Side-chain swaps in a minibinder against a putative repressor-like protein

A tyrosine on a helix near the start of the target, a putative repressor-like protein, sat among several side chains of the starting 88-residue minibinder. Every structure and binding effect described here was computed, and none was measured.

Target, possibly one domain of the protein: MSIISERIQEALYAKDMKQSDLVEKTGISKSSISTYISGAFEPKQKNLYKIAKALNVDPSWLIGNDVPMDMEGNGLFSNYELASFAVKIRNDLEAQQLLKIYYNELTKENRKLLIEIAKGLSGN

Starting binder: PSREEVVELVRMALSQLEGLYEAGKVGSAEARQIYAAIWNILYHGSDSEKAKEIREMAFKAWNADDPEEKRRLVKELIELVREWLGEQ

Folding the sequences together gives this model.
């Protein structure tokens, strides 16, 4: 497995896309996409750029550089952290309730205040 | 990430996946999130050949469209994850 093949897979998960969606969005043949994902062949610059555009990721990230996945920014979480929180949240009713309050009940100003309170408590 | 953290997360993910499998929900949004979670946790948390085999099976389950094939793949995924956990 090459770094490009692994990053294609990682991006497909992050973007909630199947391999078939990538074929459709890039117009690259199914067989070529399959070889890129297996690591049997690496895409050349033209196909690399089409894949990066279809996945909405930085081409420099896709080839293995230590830069953010998205051109517009990464937020606070790595893909590992997102995966871990997804598993934890399903069994954590208090965390689920906190998220519902945050998104459904708090103003933008009060969300900022809640974050500052949480930062203060994290030192305990 | 620590080995203990990775193992605990994988154990939690397995328990959740087993429940969805028994409920017939391998095609659900919840199941899709678990295939992605298992792949990402092991990609960043384990270099073992068994972990690579698990990641390959998770990716196949993620992409499978046929419900019968997806159910078969998820059964294999569950068995592989159980084996990996037993080695830890």
């Amino acid at each position: 497995m090459s770094i490009i093949s692994e990053r294609i897979q990682e991006a497909l998960y992050a973007k909630d896309m199947k391999q078939s969606d990538l074929v459709e969005k890039t117009g690259i043949s199914k067989s070529s996409i399959s070889t890129y994902i297996s690591g049997a062949f690496e895409p050349k610059q033209k196909n690399l750029y089409k894949i990066a555009k279809a996945l909405n990721v930085d081409p420099s990230w896709l080839i293995g550089n230590d830069v953010p996945m998205d051109m517009e920014g990464n937020g606070l979480f790595s893909n590992y952290e997102l995966a871990s929180f997804a598993v934890k949240i399903r069994n954590d009713l208090e965390a689920q309730q906190l998220l519902k309050i945050y998104y459904n009940e708090l103003t933008k100003e009060n969300r900022k205040l809640l974050i500052e309170i949480a930062k203060g408590l994290s030192g305990n | 990430p620590s080995r203990e953290e990775v193992v605990e997360l994988v154990r939690m993910a397995l328990s959740q996946l087993e429940g969805l499998y028994e409920a017939g929900k391998v095609g659900s949004a919840e199941a899709r999130q678990i295939y992605a979670a298992i792949w990402n946790i092991l990609y960043h948390g384990s270099d073992s050949e068994k972990a690579k085999e698990i990641r390959e099976m998770a990716f196949k389950a993620w992409n499978a469209d046929d419900p019968e094939e997806k159910r078969r793949l998820v059964k294999e995924l569950i068995e592989l994850v159980r084996e990996w956990l037993g080695e830890q």

That tyrosine was target Y13, flanked by binder A36, W39, F59 and W62. The binder's second helix also lay against target Y80, A83 and R90, and its first helix against target V87 and K88. Each candidate was made from the working design, the best so far. Swaps always name binder residues.

Benchmarked against the starting design, A36G+N40I+D47S+W62Y ranked higher for predicted binding and became the working design. On the second helix, N40 had only grazed the target, whereas I40 packed against target Y13, N79 and A83, and G36 gave up most of alanine's contact with Y13. On the third helix, Y62 kept tryptophan's contacts with target Y13 and M17, traded D16 for K18, and added a hydrogen bond to the L12 backbone. Loop position 47 had no lasting contact either way. The new packing and hydrogen bond plausibly helped, but no swap was tested alone.

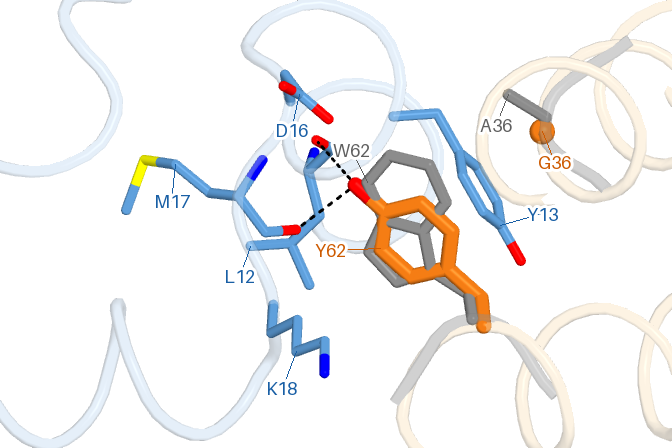
W62Y and A36G near target L12, Y13, D16, M17 and K18, with old side chains gray, new ones orange and target residues blue. Dashes in these pictures mark polar contacts in a single prediction; a bond that most other predictions lack is treated as absent in the text.

I'd call Q33L+A37S+W39F+Y62K a heavy loser for predicted binding. L33 touched target A86 but gave up the hydrogen bond to R90, while S37 stayed against A83. F39, lacking tryptophan's ring NH, lost the bond to target Q9 and the packing on E10. K62 lost the bond to the target L12 backbone. These losses may have added up, and the swaps were dropped.

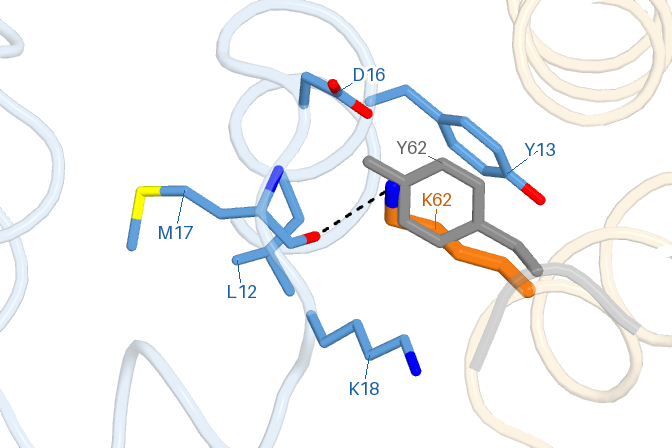
Y62K near target L12, Y13, M17 and K18.

Once A37G was made, the binder was expected to grip about as tightly as the working design. Removing this methyl from the second helix nearly erased its contact with target A83, suggesting that it had contributed little. Alanine stayed.

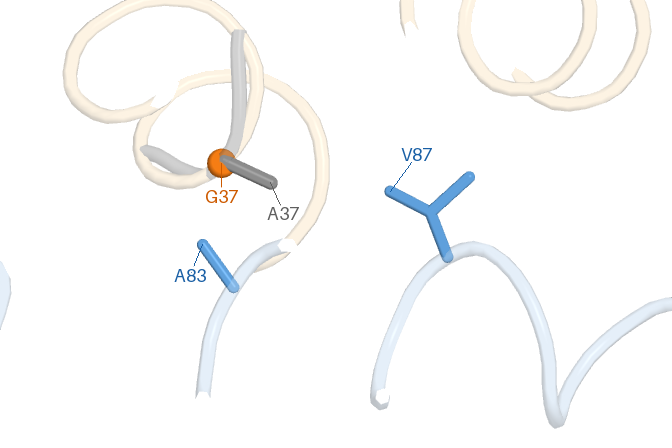
A37G near target A83 and V87.

The A37D candidate was predicted to be better able to bind, and it was carried forward. Aspartate kept the contact with target A83, reached V87 and formed a salt bridge with R90. That arginine also gained a hydrogen bond from binder Q16 and packing from binder I34, while losing its bond to Q33. A short acid probably suited this spot because it could pair with the positive charge while taking up little room.

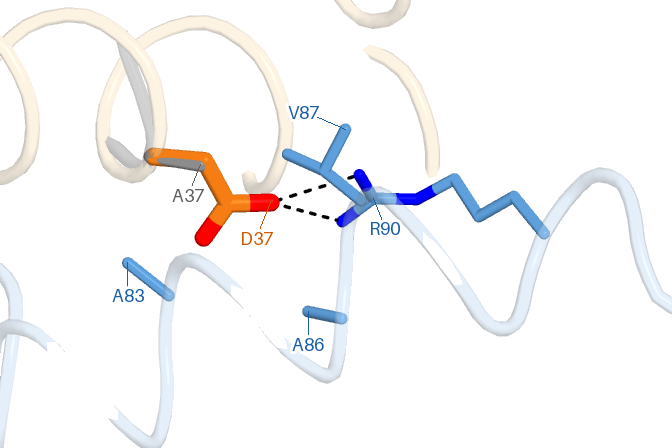
A37D near target A83, A86, V87 and R90.

With I40W+I41T+N63H+D65Y swapped in, the binder ended up far weaker in the prediction. The isoleucines had covered target Y13, N79, Y80 and A83, N63 had bonded to the target Q19 backbone, and D65 had paired with target K18. The candidate could not be placed reliably on the target, so crowding by tryptophan or lost hydrophobic cover from threonine remained guesses. It was set aside.

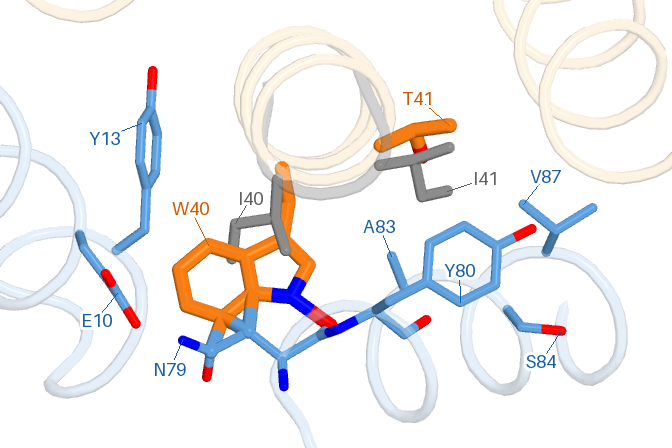
I40W and I41T near target Y13, N79, Y80 and A83.

Bottom line on I34A: poorer predicted binding. Isoleucine on the second helix had rested against target R90, which alanine hardly reached, and binder Q16 lost its bond to the target V87 backbone. Arginine has a hydrocarbon stem as well as a charged tip, and I34 may have supported that stem. It was retained.

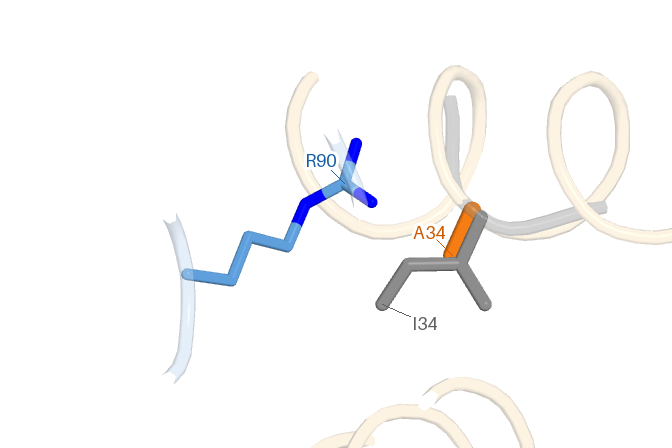
I34A near target R90.

Against the working design, D37F ranked far lower for predicted binding. Phenylalanine touched target A83 but lost V87 and the R90 salt bridge. The first helix also changed partners, with binder L9 leaving target S84 and K88 and binder M12 leaving V87. Since small, uncharged residues had been tolerated here, the ring's bulk probably mattered beyond the lost charge. Aspartate stayed.

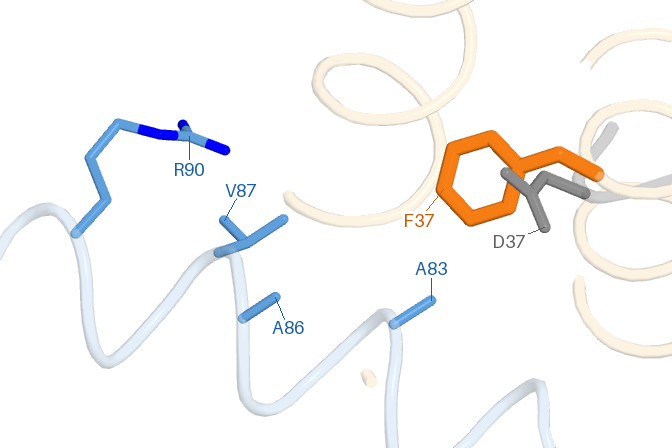
D37F near target A83, A86, V87 and R90.

I'd count Q33E+G36A+F59R+V74A as a large predicted loss. Q33 and G36 had only brushed the target, and V74 on the fourth helix had no stable contact. F59, on the third helix, had nestled against target Q9, L12, Y13 and I37. A charge in that largely hydrophobic patch was the natural suspect, but no trustworthy complex emerged to confirm it. None of the swaps was kept.

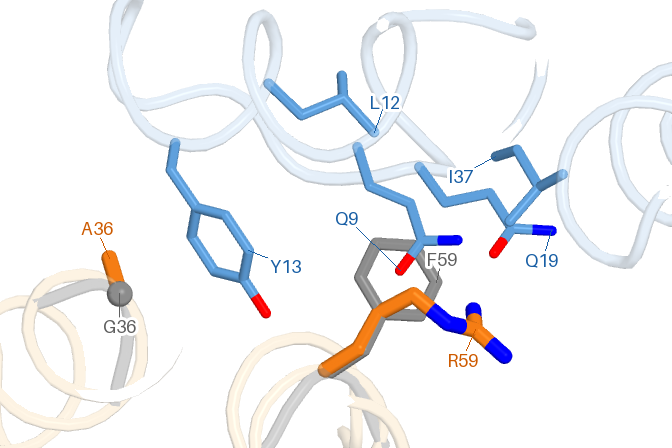
F59R and G36A, laid onto the earlier design's pose, near target Q9, L12, Y13, Q19 and I37.

With Y43W in place, the binder was expected to grip more loosely than the working design. Tyrosine on the second helix had hydrogen-bonded to target E6 and packed on E6 and E10. Tryptophan bonded to E10 instead and reached target I3, while binder R55 gained a salt bridge with E6. These contacts did not clearly explain the decline. Tyrosine was kept.

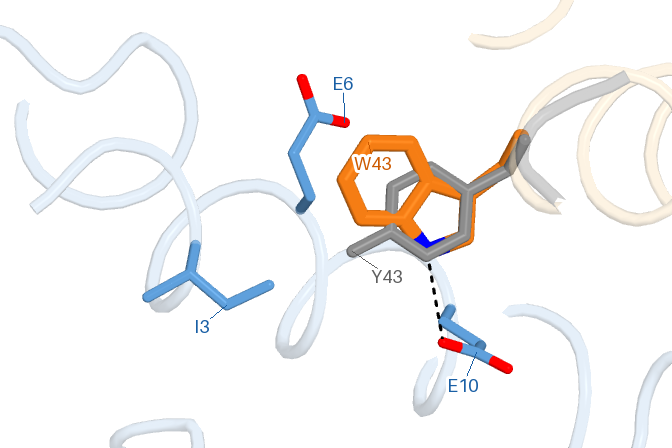
Y43W near target I3, E6 and E10.

The P1V+D37T+F59N+D65E candidate was predicted to be much less able to bind. V1 still touched target Y80, but T37 lost target V87 and the R90 salt bridge, and E65 no longer held target K18. N59 hydrogen-bonded to target Y13 without replacing the ring's broad packing. Binder E30 picked up a salt bridge with R90, apparently too little to compensate, and the candidate was dropped.

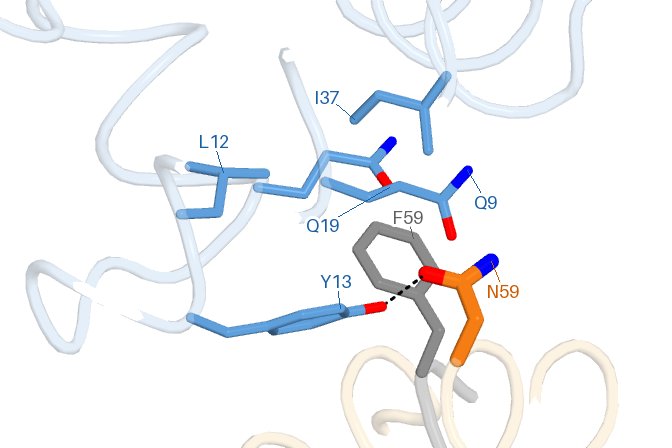
F59N near target Q9, L12, Y13, Q19 and I37.

Swapping in K25E left predicted binding much like that of the working design. Neither residue at this loop position made lasting contact with the target, which probably explained why reversing the charge mattered so little. Lysine stayed.

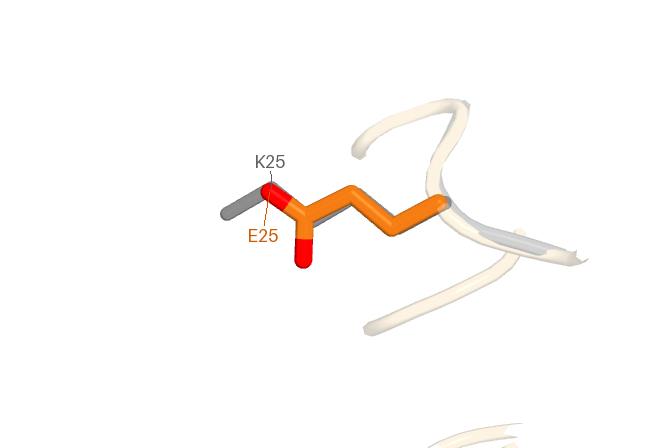
K25E, with no target residue close enough to be drawn.

Bottom line on A13G: predicted binding essentially unaffected. Alanine on the first helix had packed on target V87, which glycine scarcely touched. Binder L9, M12 and D37 also covered that valine, perhaps making the methyl dispensable. The swap was not adopted.

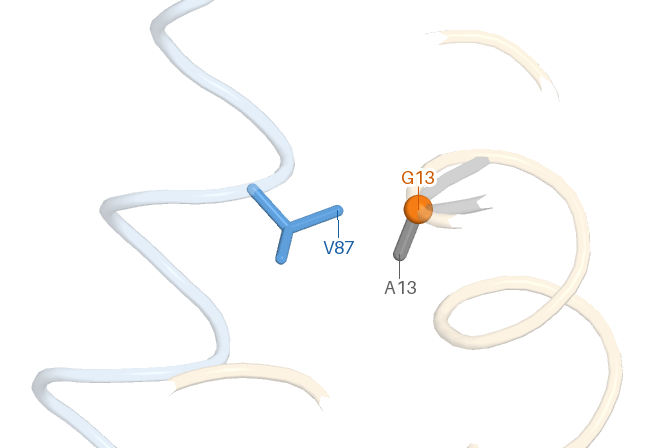
A13G near target V87.

Benchmarked against the working design, P1V ranked about equally for predicted binding. Proline and valine both rested on target Y80, so either small nonpolar residue seemed adequate at the binder's tip. Proline remained.

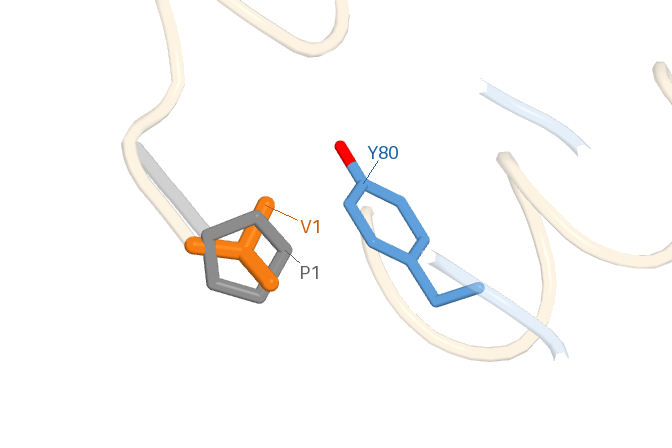
P1V near target Y80.

I'd call P1Q+I34L+I41V+D65Y a loser for predicted binding. Q1, L34 and V41 kept their predecessors' target partners, but Y65 gave up the salt bridge with target K18 and only skimmed S20. Binder Q16 also lost its bond to target R90, and binder D37 its packing on V87. The lost charge pair or a subtly poorer fit could have been responsible, and nothing was carried forward.

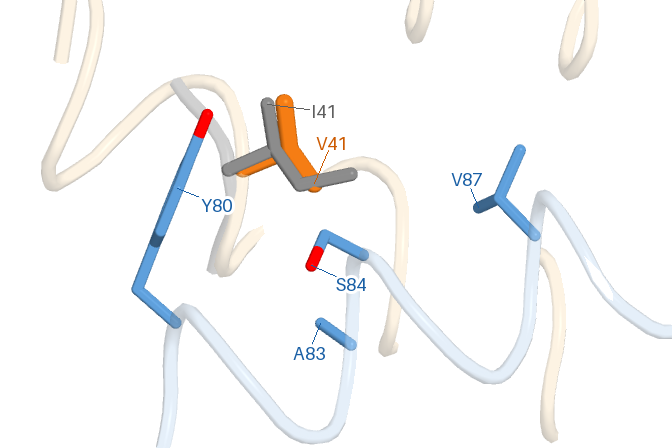
I41V near target Y80, A83, S84 and V87.

Once I34E was made, the binder was expected to hold the target less tightly. Glutamate still packed on target R90 and added a salt bridge, but binder Q16 lost its bond to that arginine. With D37 already supplying a negative charge, a second acid may have offered less than isoleucine's nonpolar shape. I34 stayed.

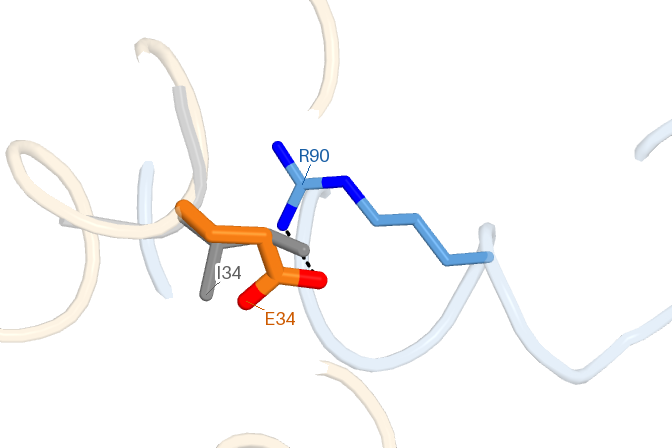
I34E near target R90.

The R32D candidate was predicted to be better able to bind and became the working design. Arginine on the second helix had formed a salt bridge and a backbone hydrogen bond with target D16, but also lay against the positively charged target K18. Aspartate gave up D16 and paired with K18, while binder Y62 gained a backbone hydrogen bond to that lysine. Turning repulsion into attraction apparently outweighed the losses, which included binder D65's bridge to K18 and binder I40's contact with target Y13.

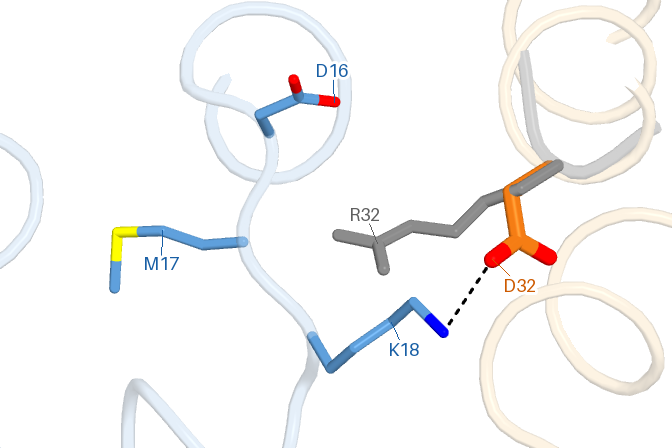
R32D near target D16, M17 and K18.

With L9R+I40Y+I41L+E56Y swapped in, the binder ended up far weaker in the prediction. L9 had packed on target S84, V87 and K88, and the isoleucines on target N79, Y80 and A83. The binder shifted, none of their replacements held a contact, and Y56 on the third helix only grazed the target. Added charge and altered shape probably spoiled the hydrophobic fit, though no single swap could be blamed. The candidate was dropped.

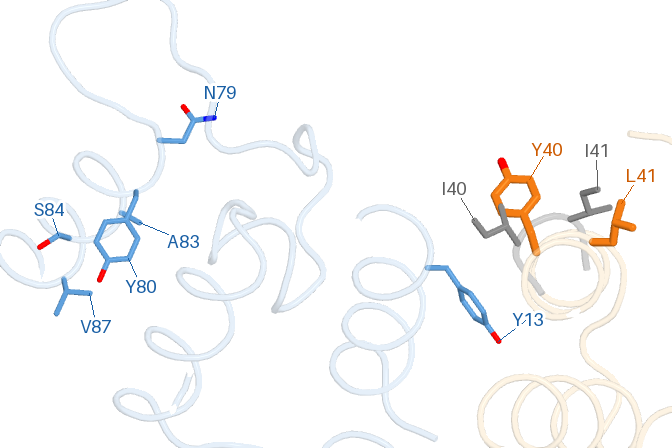
I40Y and I41L near target Y13, N79, Y80, A83, S84 and V87.

The best design overall carried R32D+A36G+A37D+N40I+D47S+W62Y. Its predicted binding ranked far above the start, and its interface was modelled with confidence.

Final binder: PSREEVVELVRMALSQLEGLYEAGKVGSAEADQIYGDIWIILYHGSSSEKAKEIREMAFKAYNADDPEEKRRLVKELIELVREWLGEQ

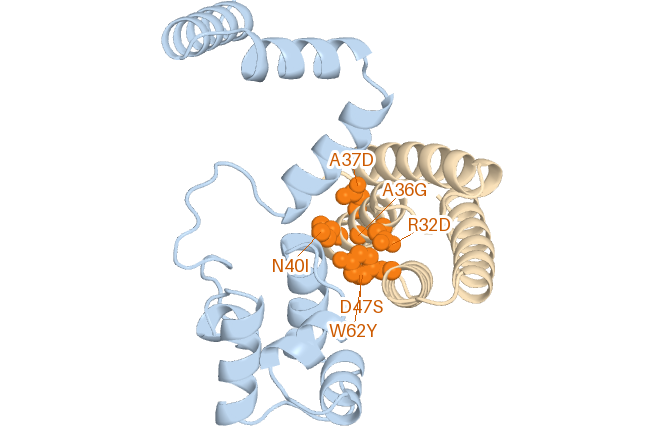
The final complex, with the target pale blue, the binder pale orange and side chains that differ from the start as orange spheres.

The predictions favored nonpolar cover on the target surface from N79 to K88, supplied by binder L9, M12, I40 and I41. They also favored binder aromatics W39, F59 and Y62 around target Y13, with W39 and Y62 adding side-chain hydrogen bonds. Support for these positions came from contacts and grouped swaps, so their separate contributions stayed uncertain.

Single swaps gave clearer guidance. The predictions favored aspartate at binder 32 facing target K18, aspartate at 37 facing target R90, isoleucine at 34 against that same arginine, and tyrosine over tryptophan at 43 beside target E6. Binder positions 1, 13 and 25 tolerated the changes tried. The predictions argued against a bulky ring at 37, alanine or an acid at 34, and a positive charge beside target K18, and less directly against polar or charged replacements for binder L9 and F59.